A phenylalanine on a strand of the putative pre-16S rRNA nuclease from Novosphingobium aromaticivorans offers its ring to a cluster of binder side chains. Elsewhere in the site lie a loop tryptophan, a nonpolar helical patch and scattered carboxylates, all faced by a helical minibinder of 78 residues. The structures and outcomes described here are computed by a structural model, so they are plausible but untested by experiment.

Target: MITQSALEMRDALAEGGSLIGLDTGTKTIGVALCDREWRFATAGTTIRRTKFAADKAQIRAIVAERGVKGIVIGLPLNMDGSESPRSQGARAMARNLEDLGLPILLWDERWTTQAAERAMIEQDFSRAKRAERIDSHAAALILQGAIDALAGSAF

Starting binder: QPVSRRELREARQLNRLAARLLFARVRRLLRSDRAGSPATREAIRRILRAVRQKLRRYRRFFGREELREFRRLARAAQ

Folding the sequences together gives this model.
Amino acid sequence: MITQSALEMRDALAEGGSLIGLDTGTKTIGVALCDREWRFATAGTTIRRTKFAADKAQIRAIVAERGVKGIVIGLPLNMDGSESPRSQGARAMARNLEDLGLPILLWDERWTTQAAERAMIEQDFSRAKRAERIDSHAAALILQGAIDALAGSAF
Amino acid sequence: QPVSRRELREARQLNRLAARLLFARVRRLLRSDRAGSPATREAIRRILRAVRQKLRRYRRFFGREELREFRRLARAAQ
Repeated sequence: MITQSALEMRDALAEGGSLIGLDTGTKTIGVALCDREWRFATAGTTIRRTKFAADKAQIRAIVAERGVKGIVIGLPLNMDGSESPRSQGARAMARNLEDLGLPILLWDERWTTQAAERAMIEQDFSRAKRAERIDSHAAALILQGAIDALAGSAF
Repeated sequence: QPVSRRELREARQLNRLAARLLFARVRRLLRSDRAGSPATREAIRRILRAVRQKLRRYRRFFGREELREFRRLARAAQ
């Protein structure tokens, strides 16, 4: 199942469970994970993209190792709601991961943090203050926004 | 499950960064040539709602600076 609806995603994940968050780039995939109670997202690794089969194998390994119950993929639409090259890539990633058998949420980034705001993220973290890779932080921002919405829909 | 001290520190940093980025986005939308359009007004409203929800859910991560900035932007958006 691939959805853009947080309510539909929550229904598919009725008992909660850890989620993997993905920030899909042309050369990299940023990875983040959250706790089973959807409180906090944590920056994970960055996958250097090669062939899709290899990229998918790395994602599958994390899913299996961490007991992941669902997938969140950032959907970087233009502010007017139209597709961008990156949003088209996110949809392609979702279709390609569908056979993992987990519910997939395409997370609309317009109302929360976008991965496309990397330049602002870099400016905010001076070289002396930088502690983490930008890609994994972007994935964590995406996942945090999504789990905030999933937890909020429970109220 | 208890959250480790490191995880809590990282969560605080992440959520404070998220709020700053959302504030910056609202400021850009308010300054745009299309600030008066229905679509831009809706975008600002939805972003401010997301910020308000984050401030409520993670209140202990934020101080007076973030609350003051939210109030300023909410007034500017009226």

## Round 1: R46F

Binder R46, in helix 2, lies against target W111. With phenylalanine there, the design is predicted to bind far worse than the start, our first incumbent. No reliable pose emerges. Arginine can pair its charge with an indole face, an attraction that a neutral ring may fail to replace.

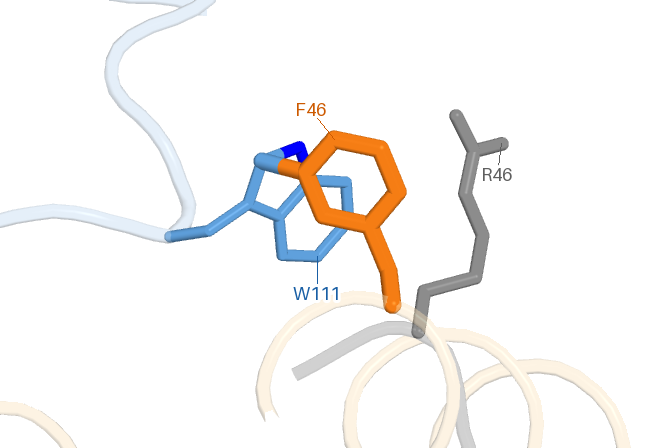
R46F beside target W111, with the old side chain gray, the new one orange and the target blue. Throughout, dashed lines are the polar contacts of just the one model drawn; a bond that most other predictions lack is treated as absent in the text.

## Round 2: L21I and Q53I

Binder L21, in helix 1, contacts target T113 and M120, while Q53, in helix 2, grazes target D148 and G152. The paired replacements rank slightly higher and give a new incumbent. I21 meets target E117 and M120, and I53 rests on D148. Closer packing may explain the gain, though neither replacement can be credited alone.

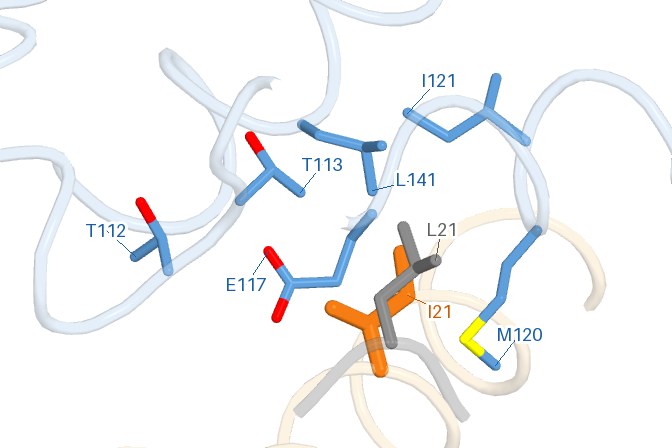
L21I among target T113, E117, M120 and their neighbors.

## Round 3: V3P and L55F

V3, in the binder's opening loop, touches target F40, while L55, in helix 2, has no lasting target contact. The modelled interaction gets stronger, and both replacements are carried forward. P3 still meets F40, F55 finds no partner, and binder Y58 stops packing against target D148. Proline may stiffen the loop, or phenylalanine may support the fold; the contacts do not decide.

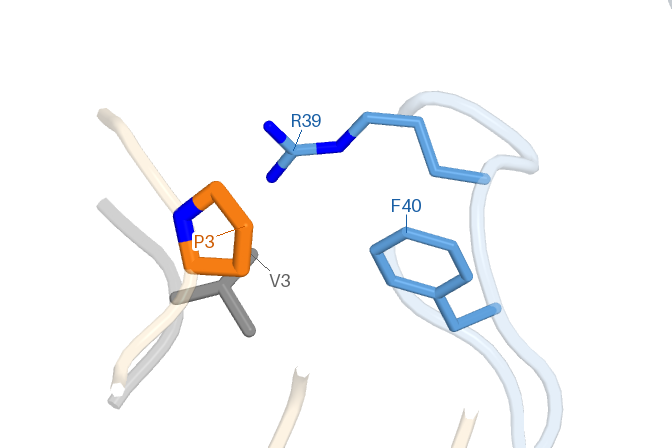
V3P beside target R39 and F40.

## Round 4: L14M and N15H

In binder helix 1, L14 nestles among target A41, A140, L141 and Q144, and N15 also touches Q144. Replacing both is computed to be highly unfavorable. The binder cannot be placed with confidence. A longer methionine or bulkier histidine might crowd this patch, but their effects are not separated.

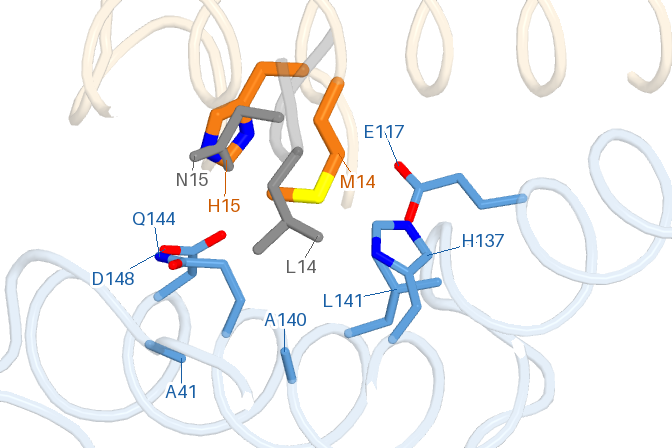
L14M and N15H with target residues including A41, A140, L141 and Q144.

## Round 5: R25Q and I47L

Binder R25, in helix 1, hydrogen-bonds to the target backbone at E109, R110 and T112, lies along Q114 and forms a salt bridge with E117. Binder I47, in helix 2, touches target W111. The variant ranks about level with the incumbent, which stays. Q25 trades the polar network for packing against target W111 and A115, and L47 keeps W111. Rearranged contacts along helix 1 may offset the loss.

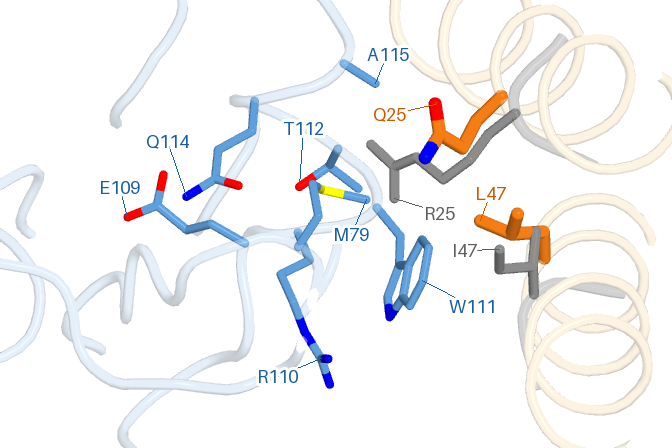
R25Q and I47L near target R110, W111, T112 and A115.

## Round 6: Q1S

The binder's first residue, Q1, makes a backbone hydrogen bond to target R39. Serine is expected to help, and it joins the incumbent. The same bond persists, so the contacts leave the improvement unexplained.

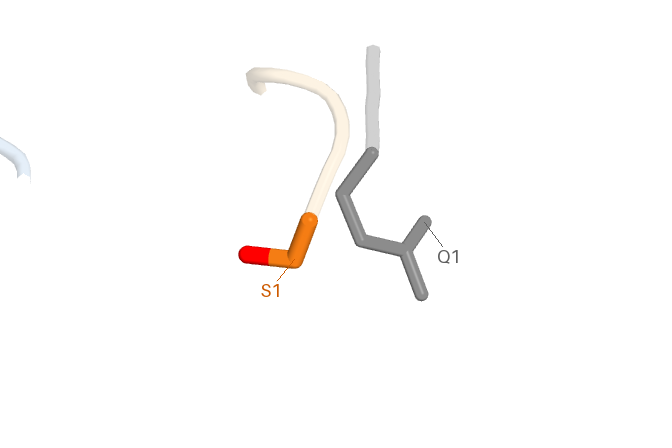
Q1S, with no target residue near enough to draw.

## Round 7: L22H and R68E

Binder L22, in helix 1, rests on target T112, whereas R68, in helix 3, makes no steady contact. This pair ranks lower. H22 still reaches T112, but binder I21 loses target T113, and binder R28 loses its salt bridge to target E117. A polar ring may unsettle helix 1, although the charge reversal could also contribute.

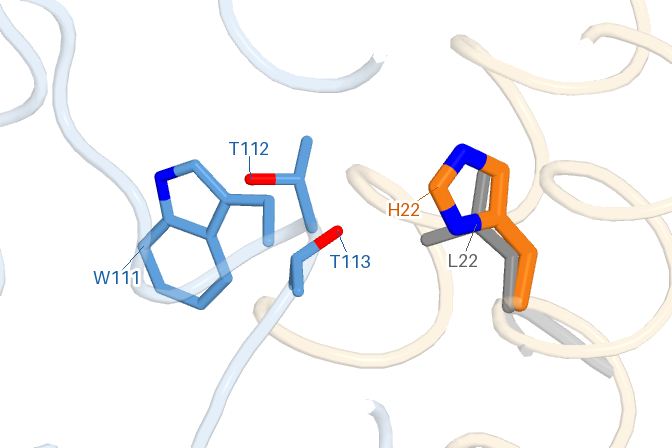
L22H beside target W111, T112 and T113.

## Round 8: R56F

R56, in binder helix 2, only brushes target G152. The modelled interaction gets weaker with phenylalanine. F56 has no stable partner, and binder L14, I21 and L22 lose target A41, T113 and T112, respectively. New contacts form, including L22 with target W111, but apparently do not compensate.

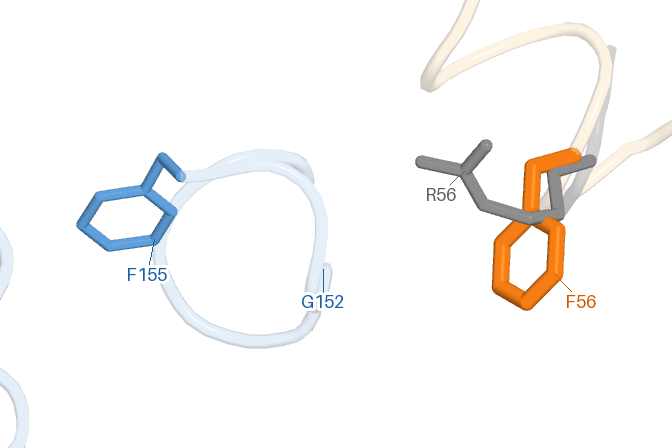
R56F near target G152 and F155.

## Round 9: R25F and I47L

In the incumbent, binder R25 bonds to the backbone of target R110 and T112, touches Q114 and pairs with E117, while binder I47 meets W111. The double replacement is predicted to bind much worse. The pose shifts, with F25 against target M79, A115 and R118, and L47 still on W111. Since I47L was tolerated alongside Q25, suspicion falls on the bulky ring, which cannot make the hydrogen bonds available to arginine or glutamine.

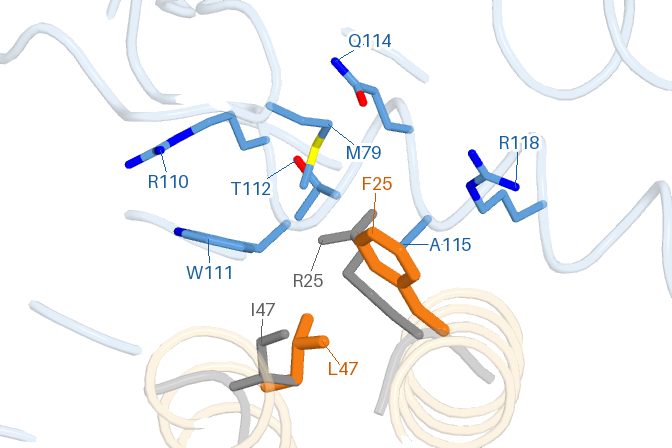
R25F and I47L with target M79, W111, A115 and R118.

## Round 10: L17I

Binder L17, in helix 1, lies against target I121 and D124. Its isomer isoleucine is expected to hurt. I17 hardly reaches either residue, and binder I21 loses target T113, although helix 2 gains contacts with target S153 and A154. Branching nearer the backbone probably withdraws bulk from where this surface needs it.

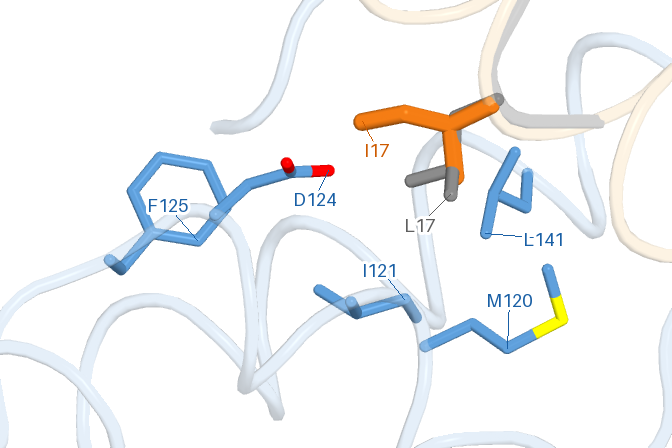
L17I facing target M120, I121, D124 and F125.

## Round 11: R25Q

Here glutamine is the sole replacement, at the binder arginine that engages target R110, T112, Q114 and E117. Predicted binding is essentially unchanged, and the incumbent keeps R25. Q25 hydrogen-bonds to the R110 backbone and to E117, while binder R28 loses its salt bridge. A neutral hydrogen-bond donor therefore seems sufficient at position 25.

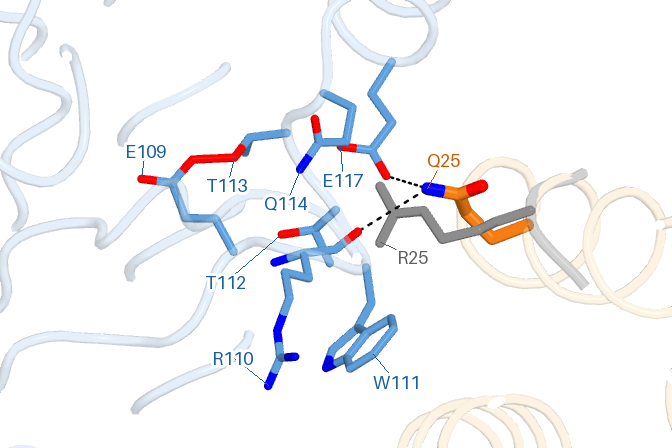
R25Q beside target R110, T112, Q114 and E117.

## Round 12: A18T

Binder A18, in helix 1, makes only glancing contact with target T113 and L141. Threonine ranks far lower. No dependable pose remains to inspect, but the space may admit little more than a methyl group, and threonine also suits a helix less well.

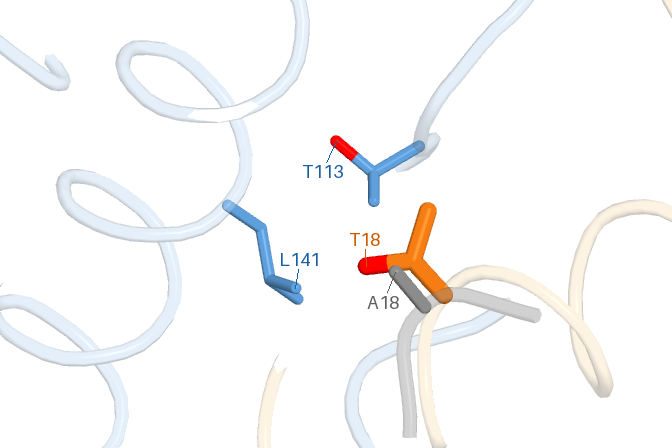
A18T near target T113 and L141.

## Round 13: R57M

Binder R57, in helix 2, hydrogen-bonds to the backbone of target W38 and both packs and forms a salt bridge with D148. Methionine is computed to be strongly unfavorable, and the binder's placement becomes uncertain. The new side chain is long but offers neither charge nor a donor, which probably accounts for the loss.

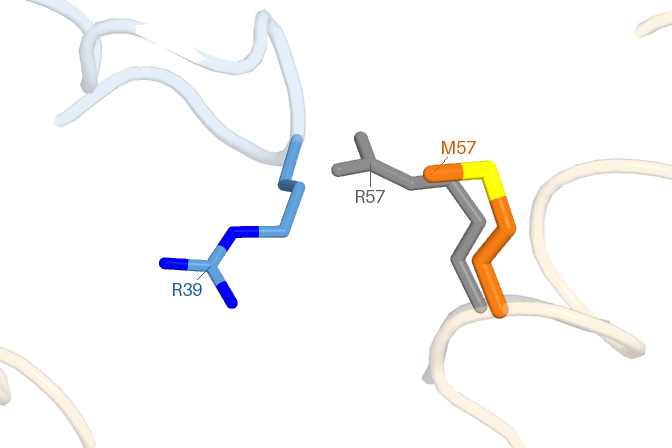
R57M near target R39, with the old binder laid onto the new pose.

## Round 14: R20K and R31A

In binder helix 1, R20 forms a salt bridge with target D124, and R31 has no persistent partner. The replacements are computed to be roughly neutral and are not retained. K20 preserves the bridge, A31 stays uninvolved, and binder Q13 gains a hydrogen bond to target K129. Either cation appears adequate in this setting.

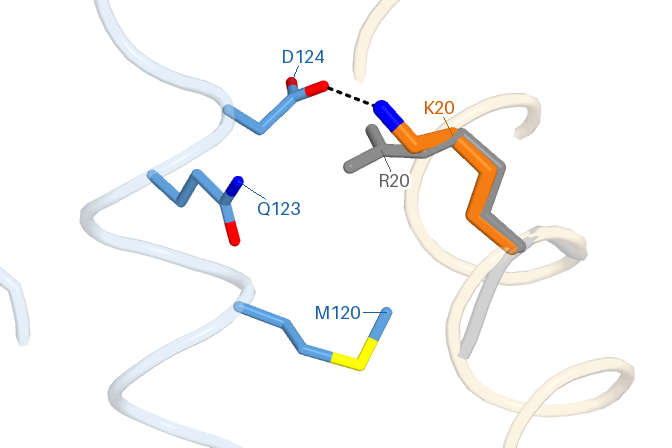
R20K with target M120, Q123 and D124.

## Round 15: S1E

Binder S1 holds target R39 through a backbone hydrogen bond. With glutamate, the design is predicted to bind slightly worse. E1 makes no lasting contact, despite a charge complementary to R39. The lost bond may outweigh contacts gained elsewhere, such as binder L29 with target M79.

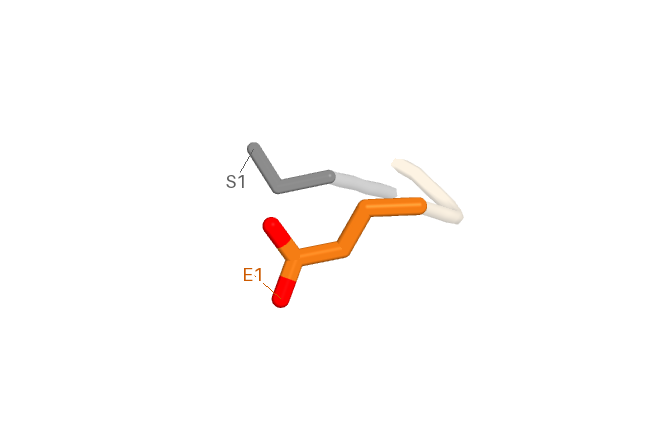
S1E, with no target residue within drawing range.

## Round 16: R20K and R46G

Binder R20 pairs with target D124, and binder R46 leans on target W111. Together the replacements weaken the modelled interaction. K20 only skims target M120 and D124, while G46 and nearby binder A43 both lose W111. Given the tolerance of K20 in round 14, glycine is the likelier cause, since it removes the arginine from the indole and may loosen helix 2.

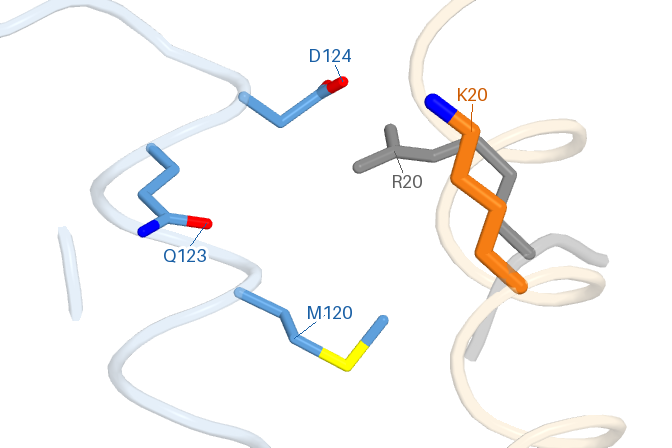
R20K opposite target M120, Q123 and D124.

## What the target wants

The best design is the incumbent from round 6. It carries Q1S, V3P, L21I, Q53I and L55F, has a confidently modelled interface and is predicted to bind far better than the start.

Final binder: SPPSRRELREARQLNRLAARILFARVRRLLRSDRAGSPATREAIRRILRAVRIKFRRYRRFFGREELREFRRLARAAQ

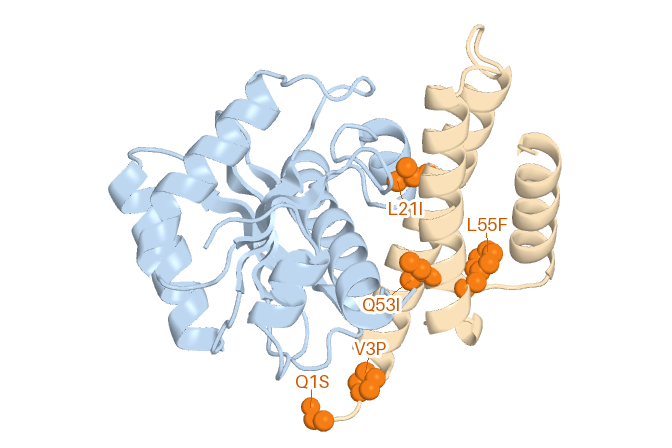
The final complex, with the target pale blue, the binder pale orange and the changed side chains as orange spheres.

The predictions favor a binder that covers both F40 and W111 of the target. Binder P3, L8, A11, Y58 and F61 surround F40, while A43, R46 and I47 meet W111, with arginine preferred at 46. Binder I53, K54, R57 and Y58 engage target D148, and position 57 appears to need a charged hydrogen-bond donor.

Along binder helix 1, the favored pattern is leucine at 17, alanine at 18 and aliphatic side chains at 14, 21 and 22, though these last positions were tested only in paired replacements. A cation at 20 complements target D124, and either arginine or glutamine suits 25. Serine is the best of the residues tried at position 1.

The predictions discourage phenylalanine in place of arginine at 46, 56 and probably 25, branching close to the backbone at 17 or 18, and probably glycine at 46. Even positions that scarcely touch the target, such as 18 and 56, can be costly to change.